# Tuning a minibinder against an archaeal KH domain protein

The surface this binder covered combined strands and helices: a strand near the target's N-terminus, a second strand carrying methionine and tyrosine, and neighboring helices that mixed greasy and charged side chains. The target was a K Homology domain-containing protein from a Thermoproteota archaeon, and the 72-residue minibinder met it mainly through two helices.

Target sequence: MSSSIIVRISQNFISKIKKEPSLIEEIERYASSTIQIDETASSLIIKGKDNKSDVLKARDFVIALDNCVDENVAKEILRRDAMLYLIDLKEVVSKDEVKRIMARIIGEGGKIKSKISEATGCHITINDSKILLIGNFDEIEYARQAIQIIVDGSPFARLFKYLDKVKREKQLKQIEEYTK

Starting binder: MSAKAFAFRMIDNFVDQVKQLRKAGVDDALLRAELEEVADYYVEFMAENYPDEVDPEEFRRELEEYIKKKLQ

A model of the two together, with the target as the first chain:
């Protein structure tokens, strides 16, 4: 695990780090890593300090911060069995459809996003064309599938039926853990 | 849903990031090496946490083939 990884970041994030050098030091401390800026490639080079360093968690933490994930939520990646999964709608649907499909995922007043997050347990942040899912293995996959239902053009009734199924599966899993 | 399918989806996220680095001018050899290291991580992760779901050697071959196709 004492390896290095390169992560692409936005120009906004590079500017932020330059204005607040303590931010990079904080990331290095939380992630037990050293970080170098490559402005030419708009990227960070993250290197582990020892065999127990987790550069993949540091990568996920950086990506979360770059995409405006709440800092306390992003820190859960470093502390817990949480991972980050990123969906960039520009890469999965035609350019003309990105705004329309994102609006369906958010829903009026953020209600669809909230329903998905509540049912799955997965944290969801939206930044521009990107959807960031933060959670454990099961939470991310439940949320990804819910989002895929919307991306496929399915009616919201199908989404809500799926979310009810997710709630039942999670409830049953909790009961099995108590009775074993 | 299978742990193997989840690992492929996580690799897809890394491939998408790597493609952005390629557009930014990072050398393909470095990017391929990074993806191979990430793949090794997920093979080890699956072997430790889901030993009944994956054969590590078969899974490694599958990931390596997938990465080659996605970077072509």
């Amino acid at each position: 695990m004492s390896s290095s990884i390169i992560v692409r970041i936005s120009q906004n994030f590079i500017s932020k780090i330059k204005k607040e050098p303590s931010l990079i030091e904080e990331i290095e401390r939380y992630a037990s890593s050293t970080i170098q800026i490559d402005e030419t490639a708009s990227s960070l080079i993250i290197k582990g300090k020892d065999n127990k360093s987790d550069v993949l968690k540091a990568r996920d933490f950086v990506i979360a911060l770059d995409n405006c994930v709440d800092e306390n939520v992003a820190k859960e990646i470093l502390r817990r069995d949480a991972m980050l999964y990123l969906i960039d709608l520009k890469e999965v649907v035609s350019k003309d459809e990105v705004k329309r499909i994102m609006a369906r995922i958010i829903g009026e007043g953020g209600k669809i996003k909230s329903k998905i997050s509540e049912a799955t347990g997965c944290h969801i942040t939206i930044n521009d064309s990107k959807i960031l899912l933060i959670g454990n293995f099961d939470e991310i996959e439940y949320a990804r599938q819910a989002i895929q239902i919307i991306v496929d053009g399915s009616p919201f009734a199908r989404l809500f039926k799926y979310l009810d199924k997710v709630k039942r599966e999670k409830q049953l899993k909790q009961i099995e853990e108590y009775t074993k | 849903m299978s742990a193997k399918a989840f690992a492929f989806r996580m690799i897809d996220n890394f491939v998408d990031q790597v493609k952005q680095l390629r557009k930014a001018g990072v050398d393909d050899a470095l990017l391929r090496a990074e993806l191979e290291e990430v793949a090794d991580y997920y093979v080890e992760f699956m072997a430790e946490n889901y030993p009944d779901e994956v054969d590590p050697e078969e899974f490694r071959r599958e990931l390596e083939e997938y990465i080659k196709k996605k970077l072509q």

All structures and outcomes here were computed, and none was tested experimentally. Each round made one mutation in the parent, the best design up to that point.

## Round 1: position 10

We evaluated M to H at position 10, and this binder was predicted to bind more weakly than the parent. In the binder's first helix, methionine had rested against the target's M83 and Y85. Histidine gave no reliable model of the complex, so its contacts could not be read. A polar ring may suit this greasy patch poorly.

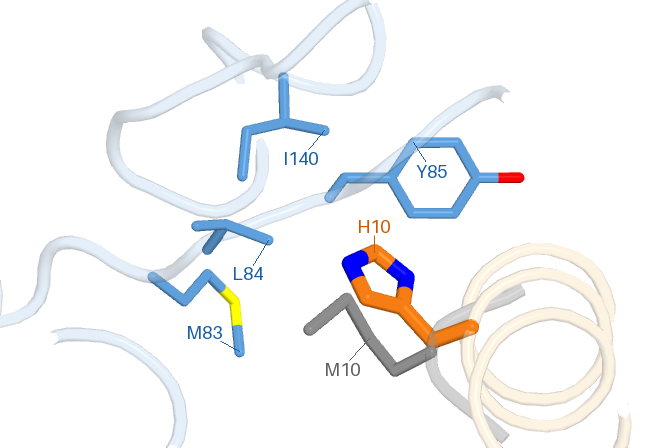
M to H at position 10 near the target's M83, Y85 and I140, with the old side chain gray, the new one orange and target residues blue. Throughout, dashed lines are the polar contacts of just the one model drawn; only those that persist from model to model count as bonds in the text.

## Round 2: position 6

Changing F to T at position 6 brought a large improvement in predicted binding. The first-helix phenylalanine had leaned on the target's F137 and I140. Threonine kept F137 and hydrogen-bonded to the target's E141, while the binder's Y50 gained a hydrogen bond to the target's D138. A small hydroxyl-bearing side chain probably suited this acidic border better. This variant became the parent.

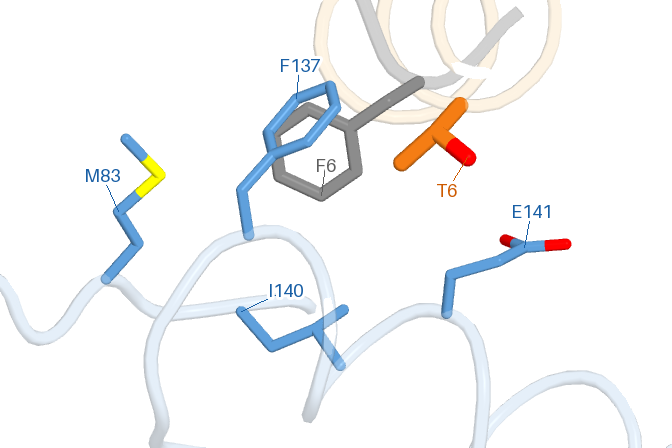
F to T at position 6, with the target's F137, I140 and E141.

## Round 3: position 13

Here we examined N to A at position 13, and predicted binding was greatly diminished. From the first helix, asparagine had touched the target's Y85 and L86 and hydrogen-bonded to the L86 backbone. Alanine only grazed Y85. Losing the side-chain amide likely removed an anchor to that strand.

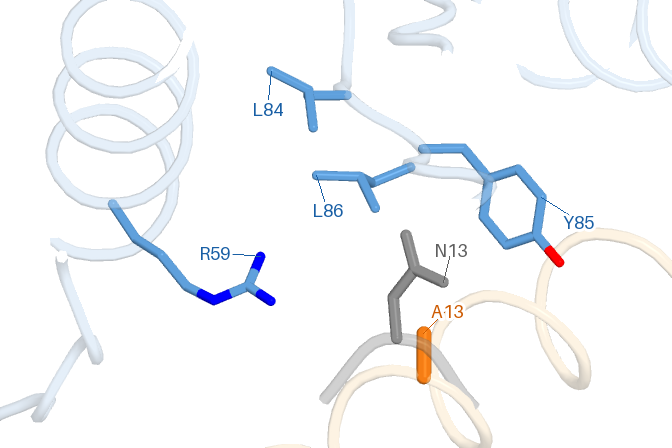
N to A at position 13, with the target's R59, Y85 and L86.

## Round 4: position 10

Taken alone, M to F at position 10 was expected to bind less tightly than the parent. Phenylalanine kept methionine's partners and added the target's F137 and I140. However, the binder's N13 stopped packing against the target's L86, and its Q17 let go of the target's R8. The rigid ring may have displaced the helix.

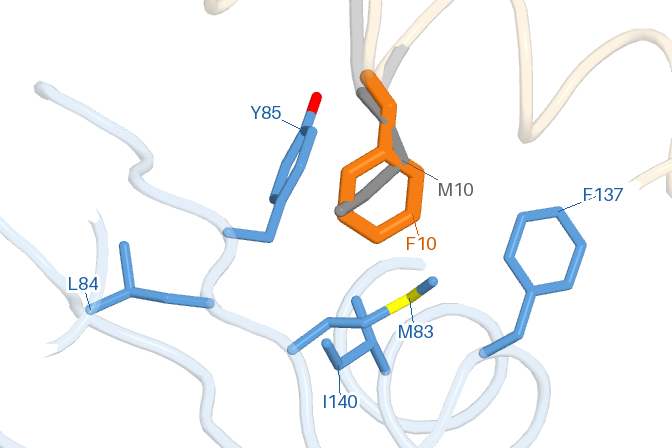
M to F at position 10, with the target's M83, Y85, F137 and I140.

## Round 5: position 37

The predicted outcome for E to D at position 37 was a large loss against the parent. Both acids, on the second helix, merely brushed the target's N-terminal serines. Farther off, the binder's Q17 traded the target's R8 for R59, and its A24 left the target's A41. The local contacts did not explain so large a drop.

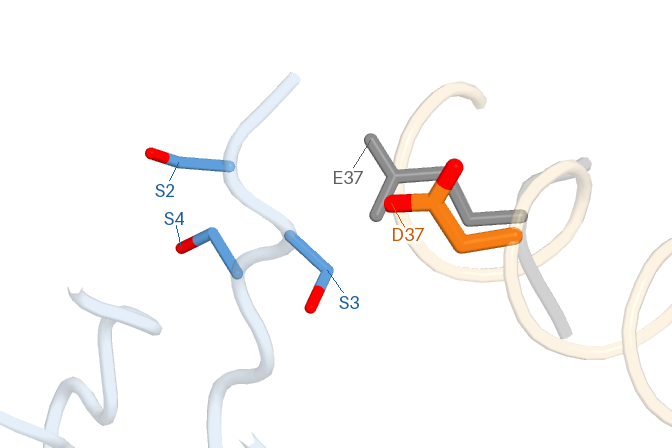
E to D at position 37, with the target's S2, S3 and S4.

## Round 6: position 37

We evaluated E to V at position 37, and this binder was predicted to bind more strongly than the parent. Where glutamate had skimmed the surface, valine settled against the target's S3 and K52. The binder's D40 also reached K52, and its E44 formed a salt bridge there. A compact side chain may have helped the helix sit closer. This variant became the parent.

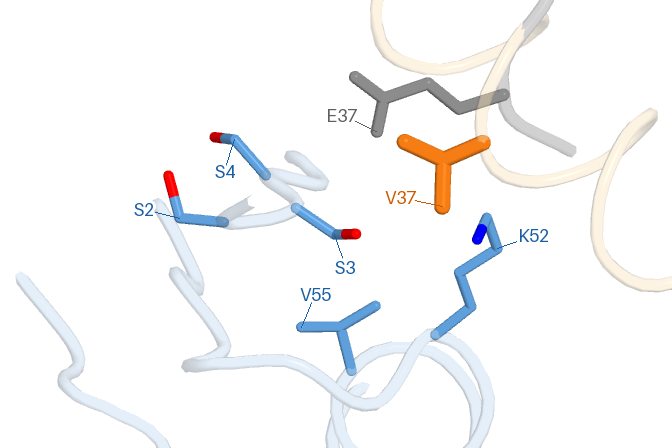
E to V at position 37, with the target's S3, K52 and V55.

## Round 7: position 17

Changing Q to W at position 17 led to a decline in predicted binding. In this parent, the first-helix glutamine made only light contacts. Tryptophan pressed against the target's V7, R8 and R59, but the binder's N13 and L21 lost packing with the target's L86 and I6, respectively, and the K52 salt bridge disappeared. The added bulk seemed to cost its neighbors their fit.

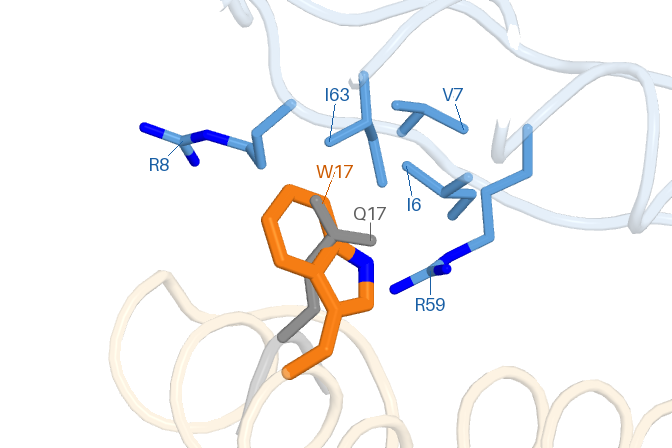
Q to W at position 17, with the target's V7, R8 and R59.

## Round 8: position 38

Here we examined V to W at position 38, which sharply diminished predicted binding. The second-helix valine had lain just within reach of the target's I5 and L56. Tryptophan engaged the target's L56 and R59, while the binder's F14 lost L56 and the K52 salt bridge broke. The ring probably intruded on space that F14 already used.

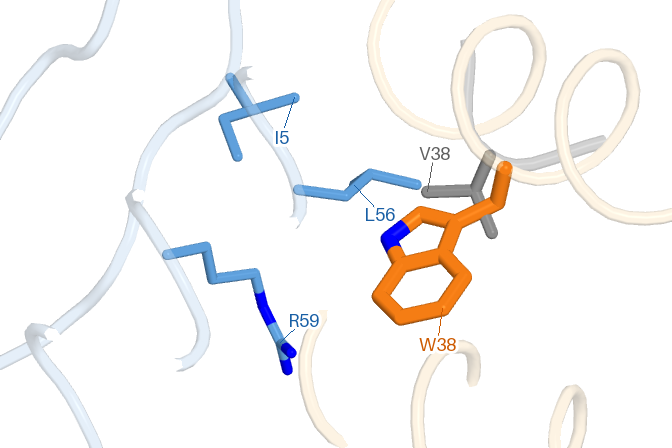
V to W at position 38, with the target's I5, L56 and R59.

## Round 9: position 34

Taken alone, E to Q at position 34 was expected to bind more tightly than the parent. Both side chains reached from the second helix to the target's I5 and I6 and hydrogen-bonded to the I6 backbone, so the contacts did not explain the gain. A neutral amide may be easier to bury beside isoleucines than a charged carboxylate. This variant became the parent.

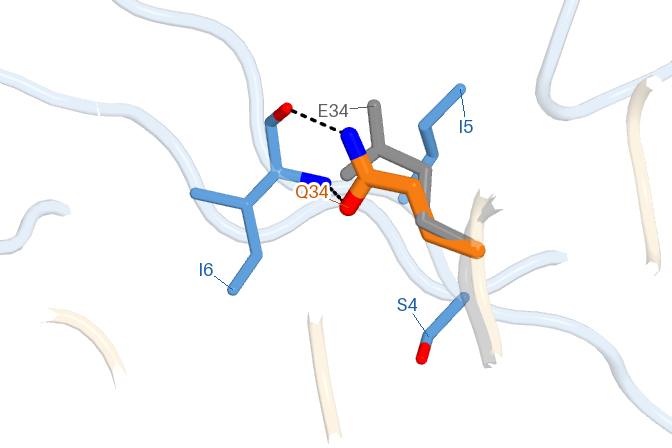
E to Q at position 34, with the target's S4, I5 and I6.

## Round 10: position 37

The predicted outcome for V to D at position 37 was a wash. Aspartate gave up valine's contact with the target's K52 and hydrogen-bonded to the target's S2, perhaps an even trade. Aspartate had fared badly in round 5, so its effect may depend on nearby residues, such as the binder's new Q34. Valine stayed.

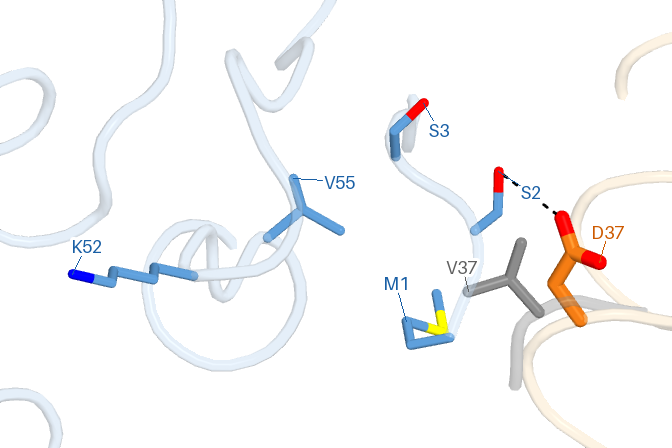
V to D at position 37, with the target's S2, S3 and K52.

## Round 11: position 13

We evaluated N to P at position 13, and this binder was predicted to bind far more weakly than the parent. Proline touched the target's Y85 but lost L86 and its backbone hydrogen bond. The binder's T6 also lost its bond to the target's E141. As with alanine, the missing amide was a likely cause, and proline may additionally have strained the helix.

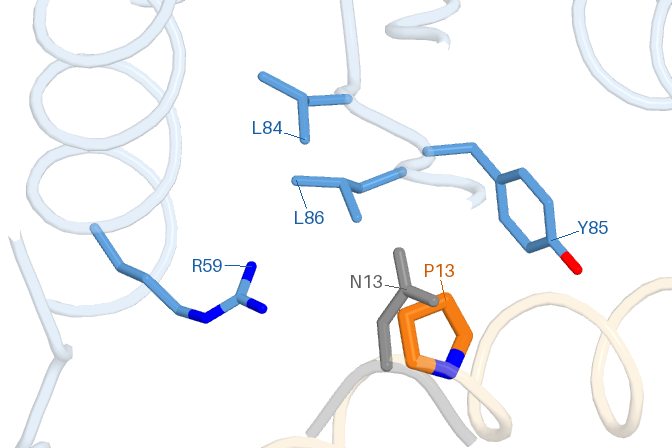
N to P at position 13, with the target's R59, Y85 and L86.

## Round 12: position 44

Changing E to L at position 44 left predicted binding about the same. The second-helix glutamate had formed a salt bridge with the target's K52, whereas leucine found no lasting partner. That bridge apparently contributed little, as is common where water competes for charges. Glutamate stayed.

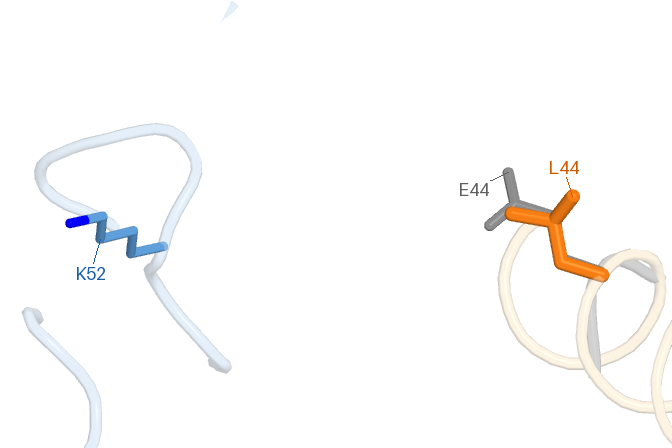
E to L at position 44, with the target's K52.

## Round 13: position 10

Here we examined M to Y at position 10, and predicted binding fell steeply. Tyrosine added the target's F137 to methionine's M83, Y85 and I140. Meanwhile, the binder's T6 and Q17 lost their hydrogen bonds to the target's E141 and R8, respectively. With histidine and phenylalanine also faring worse, this site seemed to need methionine's flexibility.

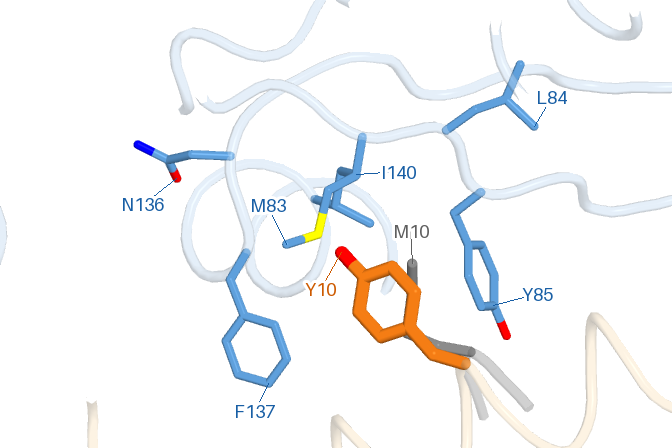
M to Y at position 10, with the target's M83, Y85, F137 and I140.

## Round 14: position 14

Taken alone, F to Y at position 14 was expected to bind about as tightly as the parent. The first-helix phenylalanine had met the target's I5, L56 and R59, while tyrosine kept only R59. The contacts did not explain why this cost so little. Phenylalanine stayed.

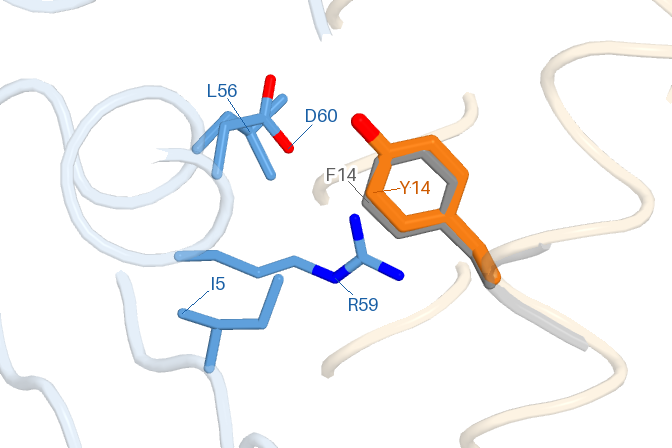
F to Y at position 14, with the target's I5, L56 and R59.

## Round 15: position 42

The predicted outcome for Y to F at position 42 was essentially a tie. The second-helix tyrosine had grazed the target's M83 and F137, and phenylalanine grazed only F137. The binder's M10 shifted among its greasy partners, but the hydroxyl appeared dispensable. Tyrosine stayed.

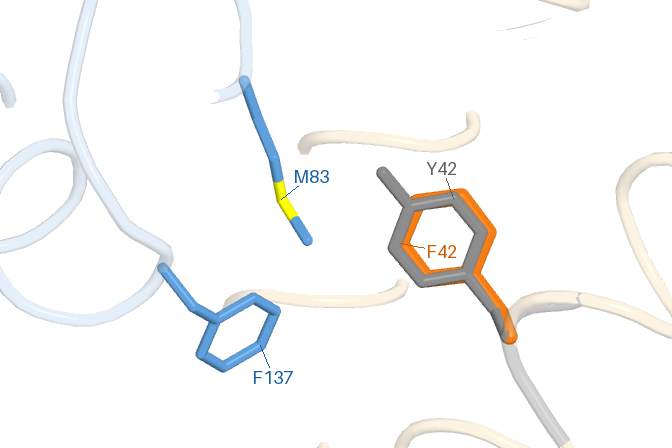
Y to F at position 42, with the target's M83 and F137.

## Round 16: position 9

We evaluated R to L at position 9, and this binder was predicted to bind about as strongly as the parent. Both first-helix side chains lay against the target's Y85 and R144. Leucine removed a close pairing of positive charges without evident benefit, suggesting that packing mattered more than charge here. Arginine stayed.

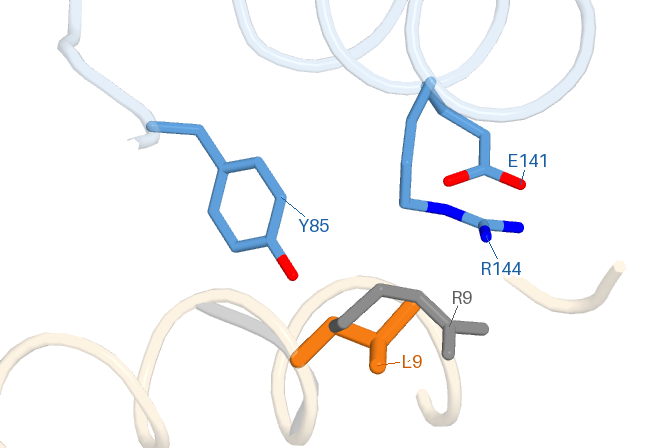
R to L at position 9, with the target's Y85, E141 and R144.

## Round 17: position 45

Changing F to A at position 45 caused a large decline in predicted binding. The second-helix phenylalanine had spanned the target's M83 and F137, but alanine reached only F137. The binder's M10 and Y42 gained contact with F137, yet apparently could not replace the ring's hydrophobic surface.

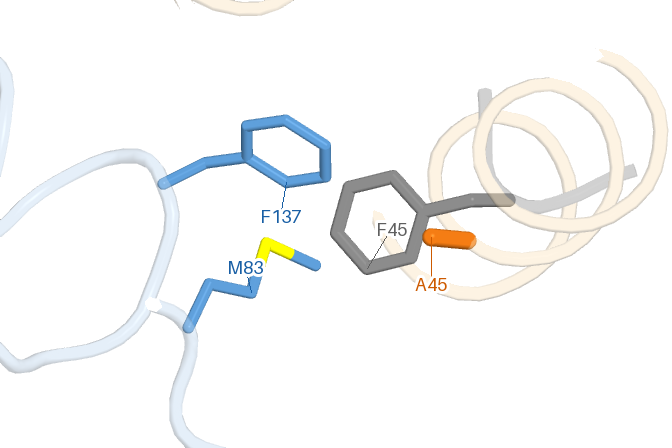
F to A at position 45, with the target's M83 and F137.

## What this target wants

The best design came from round 9 and carried F to T at position 6, E to V at position 37 and E to Q at position 34. It was predicted to bind far better than the start, with a confidently modelled interface.

Final binder: MSAKATAFRMIDNFVDQVKQLRKAGVDDALLRAQLEVVADYYVEFMAENYPDEVDPEEFRRELEEYIKKKLQ

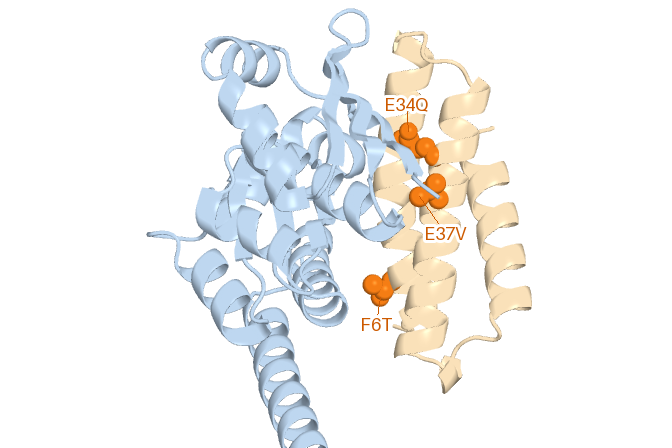
The final complex, with the target pale blue, the binder pale orange and side chains that differ from the start as orange spheres.

The predictions favored covering the target's greasy patch of M83, Y85, F137 and I140 with a flexible methionine at binder position 10 and a large hydrophobic ring at 45. At the patch's edge, they favored a small threonine at 6, hydrogen-bonded to the target's E141. They also favored neutral amides facing the target's strand backbones: asparagine at 13 for L86 and glutamine at 34 for I6.

At binder position 37, valine beat glutamate, while aspartate depended on context. Positions 9, 14, 42 and 44 each tolerated the one substitution tried. The predictions argued against rings at 10, tryptophan at 17 or 38, and stripping the amide from 13 or the ring from 45. Bulkier side chains often gained contacts locally while their neighbors lost others.